Biochemist: The target is an alphaproteobacterial protein containing a pyridoxamine 5'-phosphate oxidase N-terminal domain. Its site spans a strand and helices, with neighbouring loops.

The target sequence: MVDHITSIDALRSIYGDPAVASIDKQLDELDFHCRTFIENSPFMVLGTVGDVSPKGDHPGFVKVLNGKTLGIPDRKGNNRLDSLKNVIVDSRVALIFFIPGINETLRVNGHGKISTDPKILKIMHANGTLPLSALIVHVEEAYLHCAKAILRSKLWNRESQYDRENLSPGATIISDHSKKDSDEYTEYYQNAMEKMLEDEGHK

Our starting 78-residue minibinder: MKSKKWKDYPKAVRILARASGPADGTAPTEEQLEAAKEIYEDQLEDPEGLSEEDIEAIKFVLENAEELMKAKVEYFNQ

Predicted starting complex, target first:
């Protein structure tokens, strides 16, 4: 006996047809509004098949190469590379961009490929460093997502900032999840963080 | 000759000009500018999927890069 929805028709029978305006607002390329949003965004989430990764840097770190093409720098990190490995297996990507203080978000969907083309990496040079690769996204869909989620959650409100003392330190949580000696893992985590910051340059 | 203010350039042109290097008022290095020109030249040689507006903006940036970068730097540093 099936206890969940297994077809689009069944799902649609619950919700009905989508509003025409919601369909019409979807673009198949980046218009001026989309490009402006991306250019001023310091933070986005990269979705791949089966996983998501936050990406953050200076505003405009994701480069709009034209209305069909974005470049996302991949700078040195912990070398886990989960998102890039996923793209090699299945190139579908989904992006959501945020601008702090702006309640709308921008969604961009398409296909990615990993590039080490020197000229692409050069235009992404920042703070004395080049990215190791760039994810080049061919844009298939773009649309502004309404403000309801951010308004409802009050995500940008000052009073919504959580008191860090009500959560365990990150190193403690990671140690507990890895089931390792917390003192030894805490030292490892701190050393890895220090090296990552050192590799991003001295400030 | 002609002296255009930054905001008088078409929006598509301004976005491409900002993508060629630093997003702030800093001028791109010669290496960044050359890299951006090569990227745009490659796009014009294989323009599949580009809109006519983007093709025109790319051509404009390639033809007017120095004036456009000067206008950008002046605008963002005032």
């Amino acid at each position: 006996m099936v206890d969940h929805i297994t077809s689009i028709d069944a799902l649609r029978s619950i919700y009905g047809d989508p509003a025409v305006a919601s369909i019409d607002k979807q673009l198949d390329e980046l218009d001026f509004h989309c490009r402006t949003f991306i250019e001023n965004s310091p933070f986005m989430v990269l979705g791949t098949v089966g996983d998501v990764s936050p990406k953050g840097d200076h505003p405009g770190f994701v480069k709009v190469l034209n209305g069909k093409t974005l470049g996302i720098p991949d700078r040195k990190g912990n070398n886990r590379l989960d998102s890039l490995k996923n793209v090699i297996v299945d190139s579908r990507v989904a992006l959501i961009f945020f601008i702090p203080g702006i309640n709308e978000t921008l969604r961009v969907n398409g296909h990615g490929k990993i590039s080490t083309d020197p000229k692409i990496l050069k235009i992404m040079h920042a703070n004395g460093t080049l990215p190791l690769s760039a994810l080049i996204v061919h844009v298939e869909e773009a649309y502004l997502h309404c403000a309801k989620a951010i308004l409802r959650s009050k995500l940008w409100n000052r009073e919504s900032q959580y008191d860090r003392e009500n959560l365990s330190p990150g190193a403690t949580i990671i140690s507990d999840h890895s089931k390792k000696d917390s003192d030894e893992y805490t030292e490892y985590y701190q050393n890895a963080m220090e090296k990552m910051l050192e590799d991003e340059g001295h400030k | 000759m002609k002296s255009k203010k930054w905001k008088d350039y078409p929006k598509a042109v301004r976005i491409l000009a900002r993508a060629s290097g630093p997003a702030d008022g800093t001028a791109p290095t010669e290496e960044q500018l050359e890299a951006a020109k090569e990227i745009y030249e490659d796009q014009l040689e294989d323009p599949e999927g580009l809109s006519e507006e983007d093709i025109e903006a790319i051509k404009f940036v390639l033809e007017n890069a120095e004036e456009l970068m000067k206008a950008k730097v002046e605008y963002f540093n005032q």

Structural biologist: All structures and binding changes here are computed, with no measurement to confirm them. Mutations are always in the binder, and the residues they contact are the target's.

Biochemist: The opening trial is Ala19Gly/Ala35Val/Tyr40Trp. Ala19 in helix 1 grazes target Lys63, Val64 and Ile123; in helix 2, Ala35 rests on Lys119 and Lys122, and Tyr40 brushes Leu65. True or false: the variant is predicted to outperform the start.

Structural biologist: False, it is predicted to underperform. No reliable pose emerges, so contacts can't explain why, though glycine can destabilize helices. The start remains the running best.

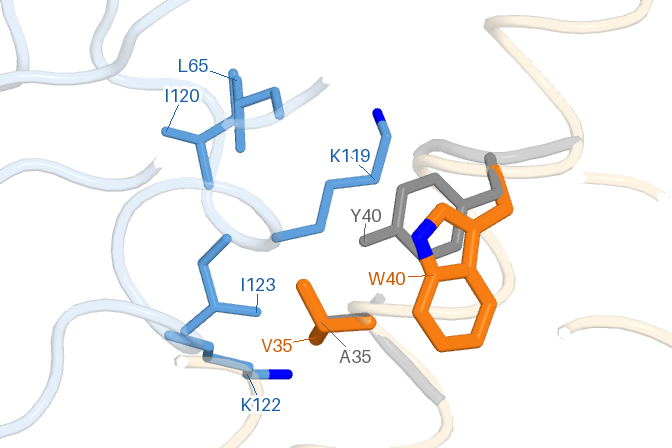
Ala35Val/Tyr40Trp, overlaid on the earlier pose near target Leu65, Lys119 and Lys122, with old side chains gray, new ones orange and target residues blue. Each close-up shows one of several predicted models, with close polar atoms joined by dashes; the text counts only contacts that most of the models share.

Biochemist: Take Lys11Gln/Ile15Phe/Leu50Ile. In helix 1, Lys11 touches target Phe32, and Ile15 touches Phe32, Arg35 and Val64; loop residue Leu50 meets Asn66. Is this tolerated without losing affinity?

Structural biologist: Yes, predicted affinity even improves greatly, making this the running best. Gln11 and Ile50 keep the same partners, while Phe15 lies against Phe32, Arg35 and Glu39. Binder Gln43 gains a hydrogen bond to Leu65's backbone. An aromatic ring may suit the phenylalanine and arginine surface, but no mutation is isolated.

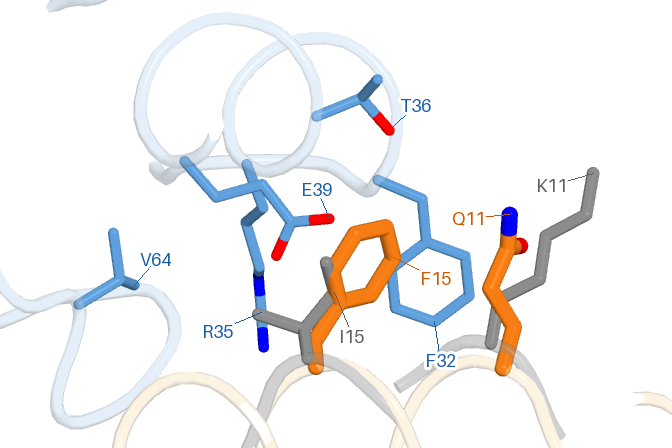
Ile15Phe and Lys11Gln beside target Phe32, Arg35 and Glu39.

Biochemist: In helix 2, Gln32 hydrogen-bonds to the backbones of target Lys122 and His125; Glu53 in helix 3 has no lasting partner. Would Gln32His/Glu53Asp strengthen the grip?

Structural biologist: No, the modelled grip weakens sharply. His32 leans on Ile123 and His125 without those bonds, and Asp53 remains unengaged. The ring probably cannot reproduce glutamine's flexible polar reach.

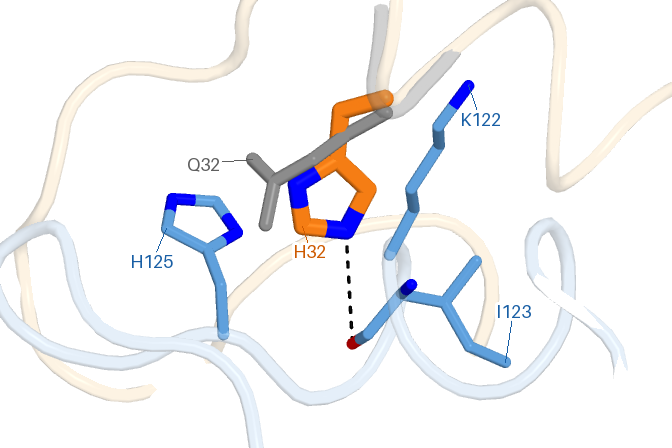
Gln32His near target Lys122, Ile123 and His125.

Biochemist: Arg18 in helix 1 packs and forms a salt bridge with target Glu39, and loop residue Gly21 bonds through its backbone to Lys63. What does Arg18Lys/Gly21Asp do to binding strength?

Structural biologist: Predicted strength increases, so both mutations join the running best. The salt bridge and backbone bond persist, while binder Ala23 now meets Phe61 and binder Asp24 meets His58 and Ala126. The loop may be settling more favorably against the target.

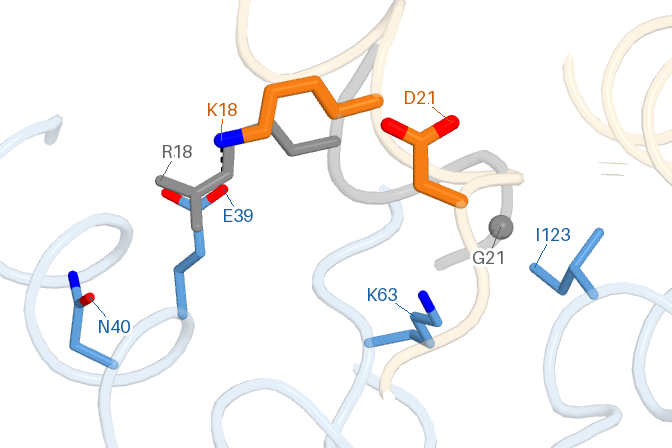
Arg18Lys and Gly21Asp with target Glu39 and Lys63.

Biochemist: Now Gln32Ala/Asp54Glu. Gln32 bonds to target Lys122's backbone. Asp54 in helix 3 pairs with Arg35 and bonds to Gly67's backbone, close to like-charged Glu29. True or false: this should beat the running best.

Structural biologist: False, it is predicted to fall far short. Glu54 retains both bonds and adds contact with Asn66, but Ala32 only skims Lys122 and Ile123. Losing glutamine's hydrogen bonding is the likelier cause.

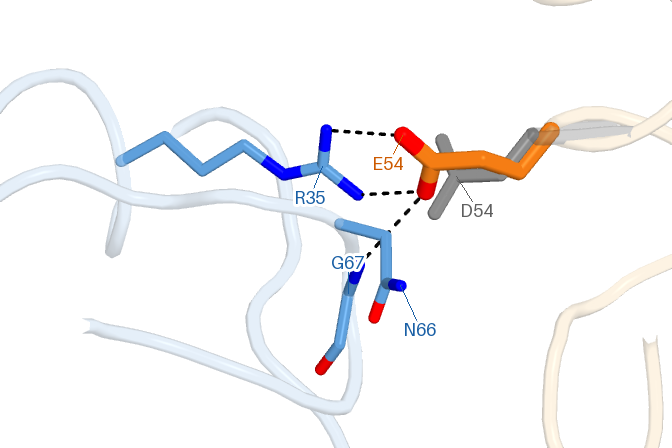
Asp54Glu beside target Arg35, Asn66 and Gly67.

Biochemist: Ala19 now makes a backbone hydrogen bond to target Lys63, and Ala36 in helix 2 hardly reaches Ile123. Does affinity survive Ala19Leu/Ala36Arg?

Structural biologist: Yes, computed affinity rises, and we carry both forward. Leu19 keeps the bond and nestles against Lys63, Leu65 and Ile123, while Arg36 stays peripheral. Leucine plausibly fills a hydrophobic space alanine leaves open, though the mutations aren't tested separately.

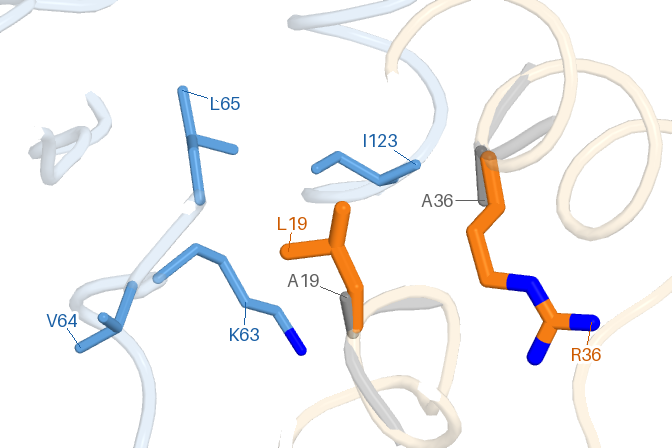
Ala19Leu and Ala36Arg near target Lys63, Leu65 and Ile123.

Biochemist: Phe15 rests on target Arg35, and Ile39 in helix 2 on Lys119, Ile120 and Ile123. Would Phe15Asn/Ile39Tyr tighten binding?

Structural biologist: No, predicted binding is much weaker, with no dependable pose to inspect. Asparagine gives up a broad nonpolar face, and tyrosine may crowd the target's isoleucines.

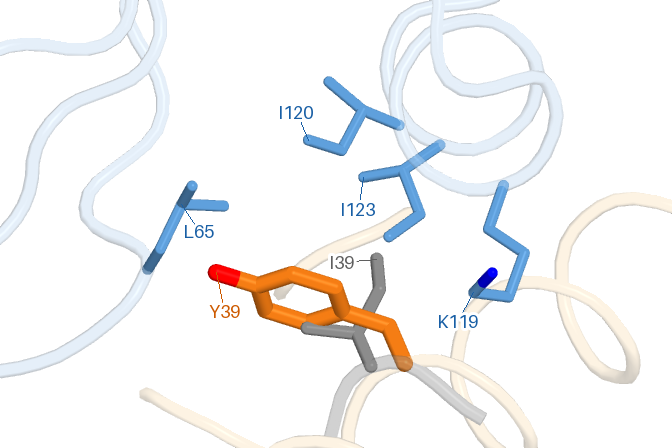
Ile39Tyr beside target Lys119, Ile120 and Ile123.

Biochemist: Leu19 contacts target Lys63, Leu65 and Ile123, while loop residue Gly49 grazes Lys68. Identify the impact of Leu19Ile/Gly49Tyr.

Structural biologist: Computed binding strength drops steeply. Ile19 keeps Leu65 and Ile123 but loses Lys63, hydrogen bond included, and binder Gln43 loses its bond to Leu65. Tyr49 reaches Lys68 and His138. Branching nearer the backbone may spoil the fit at 19, or replacing glycine may strain the loop.

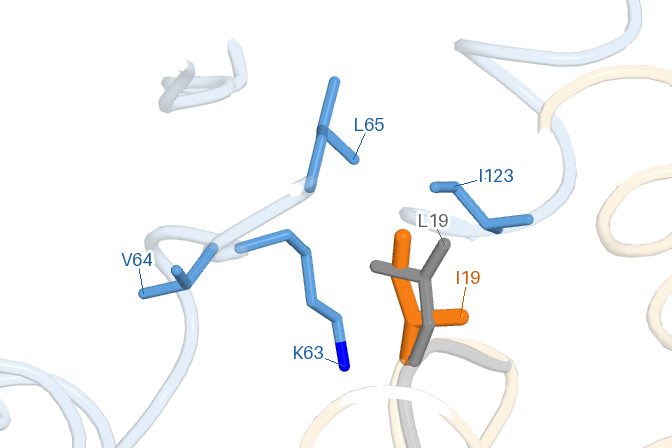
Leu19Ile among target Lys63, Leu65 and Ile123.

Biochemist: Consider Leu19Phe/Tyr40Ile, with Leu19 in that same patch and Tyr40 just brushing target Leu65. True or false: the variant would outperform the running best.

Structural biologist: False, it is predicted to do far worse, and its placement is uncertain. Phenylalanine may be too bulky there, or Tyr40 may support the binder's fold.

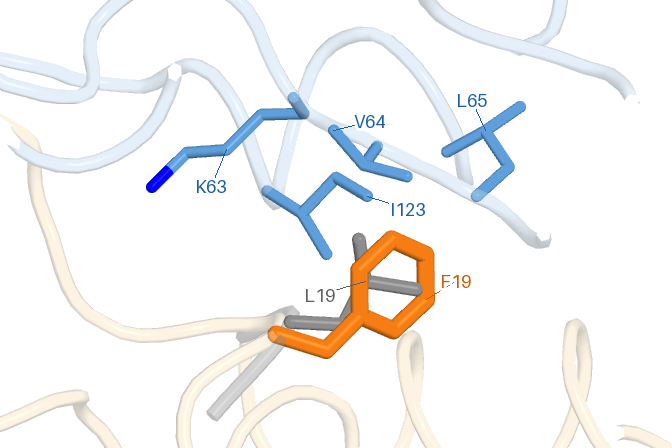
Leu19Phe near target Lys63, Leu65 and Ile123.

Biochemist: Phe15 covers target Arg35, Leu19 sits against Lys63, Leu65 and Ile123, and Gly49 skims Lys68. Is Phe15Glu/Leu19Tyr/Gly49Gln tolerated?

Structural biologist: No, much predicted affinity is lost, and no trustworthy pose remains. Glu15 might pair with Arg35, but could be repelled by target Glu39; Tyr19 again suggests crowding.

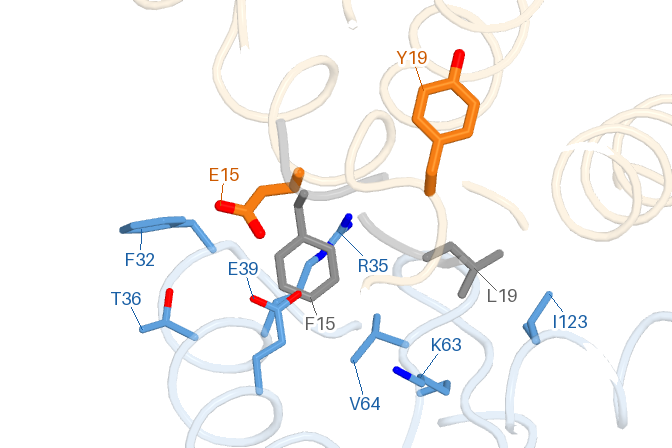
Phe15Glu and Leu19Tyr near target Arg35, Glu39, Lys63 and Ile123.

Biochemist: Along helix 2, Ile39 touches target Lys119, Ile120 and Ile123; Asp42 pairs with Lys119 near like-charged Asp117; Gln43 bonds to Asn66 and Leu65's backbone. Would Ile39Val/Asp42Glu/Gln43His improve the hold?

Structural biologist: No, the modelled hold weakens. Glu42 and His43 preserve the polar contacts and add packing, but Val39 misses Ile120, and binder Leu19 loses its Lys63 bond. Valine may be too short for this hydrophobic patch.

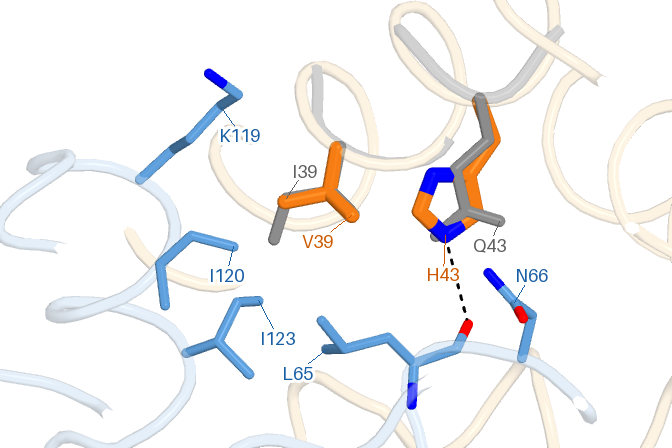
Ile39Val and Gln43His with target Leu65, Asn66, Ile120 and Ile123.

Biochemist: Lys18 forms a salt bridge with target Glu39, and loop residue Ser20 lightly touches Ile123. How does Lys18His/Ser20Asp affect binding?

Structural biologist: Predicted strength decreases greatly. His18 packs and hydrogen-bonds with Glu39 but forms no salt bridge, and Asp20 only grazes Lys63 and Ile123. Binder Leu19, between them, loses its Lys63 bond and its packing on Leu65 and Ile123. Both lost charge pairing and local displacement could contribute.

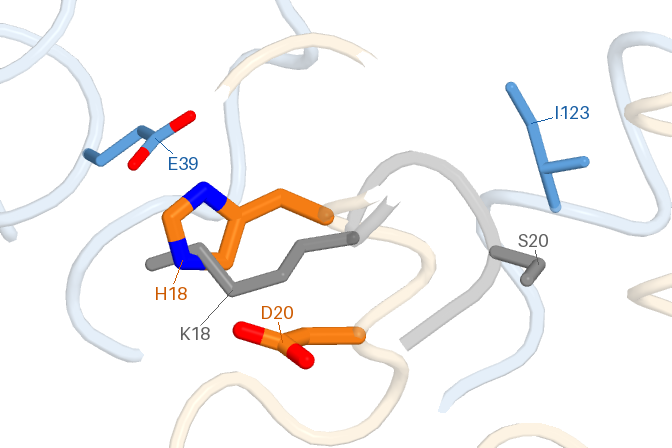
Lys18His and Ser20Asp near target Glu39 and Ile123.

Biochemist: Take Ser20Arg/Asp21Leu/Ala35Ser. Ser20 brushes target Ile123, Asp21's backbone bonds to Lys63, and Ala35 lies against Lys119 and Lys122. True or false: this would surpass the running best.

Structural biologist: False, it trails badly in the predictions. Without a credible pose I can only speculate, but removing an acid and adding arginine near Lys63 could be electrostatically unfavorable.

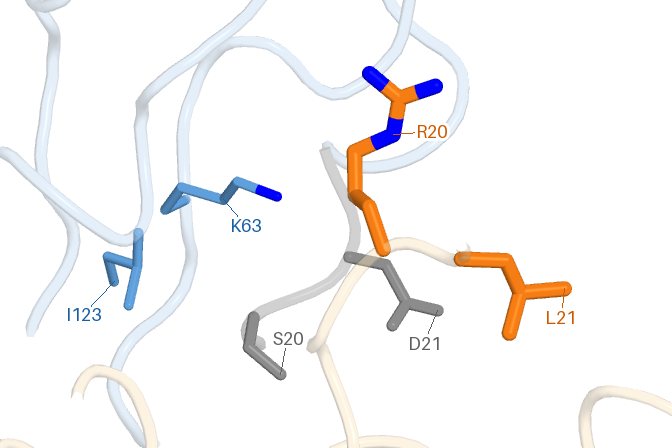
Ser20Arg and Asp21Leu, overlaid on the earlier pose beside target Lys63 and Ile123.

Biochemist: Leu16 in helix 1 skims target Arg35, Leu65 and Asn66. Gln32 packs against Lys122 and bonds to its backbone and His125's. Is Leu16Met/Gln32Glu tolerated without loss?

Structural biologist: Yes, predicted affinity is about unchanged, so the running best stays. Met16 meets Asn66. Glu32 gives up the backbone bonds but still lies on Lys122 and hydrogen-bonds to His125. Unlike alanine or histidine, it keeps glutamine's shape and a polar link, which may suffice.

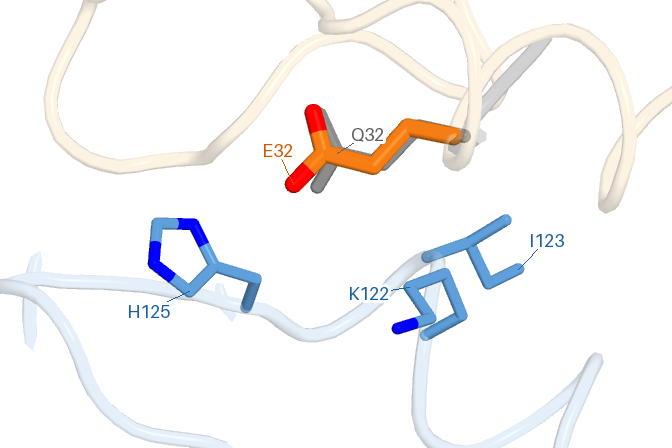
Gln32Glu with target Lys122, Ile123 and His125.

Biochemist: Ala35 contacts target Lys119 and Lys122, and Glu38, also in helix 2, leans on Lys119. Would Ala35Gly/Glu38Gln strengthen the grip?

Structural biologist: No, the computed grip is far weaker. Gln38 still touches Lys119, but Gly35 scarcely reaches Lys119 and Ile123, and binder Leu19 and Gln43 lose their bonds to Lys63 and Leu65. Losing alanine's methyl may loosen the helix, while neutralizing Glu38 may reduce attraction to the lysines.

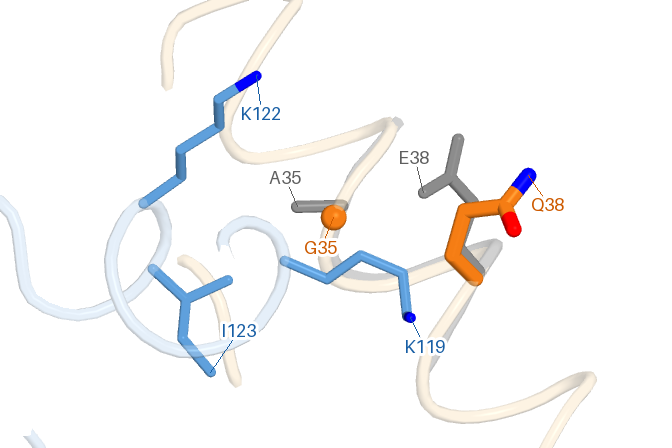
Ala35Gly and Glu38Gln beside target Lys119, Lys122 and Ile123.

Biochemist: Which design is best overall?

Structural biologist: The one carrying Lys11Gln/Ile15Phe/Arg18Lys/Ala19Leu/Gly21Asp/Ala36Arg/Leu50Ile. It is predicted to bind far better than the start, with a confidently modelled interface.

Its sequence: MKSKKWKDYPQAVRFLAKLSDPADGTAPTEEQLEARKEIYEDQLEDPEGISEEDIEAIKFVLENAEELMKAKVEYFNQ

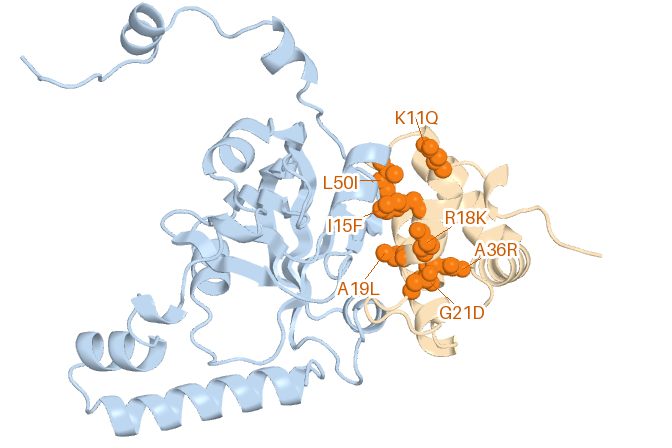
The whole final complex, with the target pale blue, the binder pale orange and side chains differing from the start as orange spheres.

Biochemist: So what does this target want from a binder?

Structural biologist: The predictions favor closely fitted nonpolar side chains: Phe15 against target Arg35, Leu19 against Leu65 and Ile123, Ile39 against Ile120 and Ile123, and little Ala35 against Lys119 and Lys122.

Around those, they favor a positive residue at binder position 18 for target Glu39, glutamine or glutamate at 32 for Lys122 and His125, and a hydrogen-bonding residue at 43 for Leu65 and Asn66. Acids at 42 and 54 pair with target Lys119 and Arg35, while the binder loop from Asp21 to Asp24 reaches Lys63, Phe61 and His58.

They disfavor designs with polar residues at 15; glycine, isoleucine or aromatics at 19; histidine at 18; alanine or histidine at 32; glycine, serine or valine at 35; and valine or tyrosine at 39. Every trial combines mutations, so each individual preference remains an inference.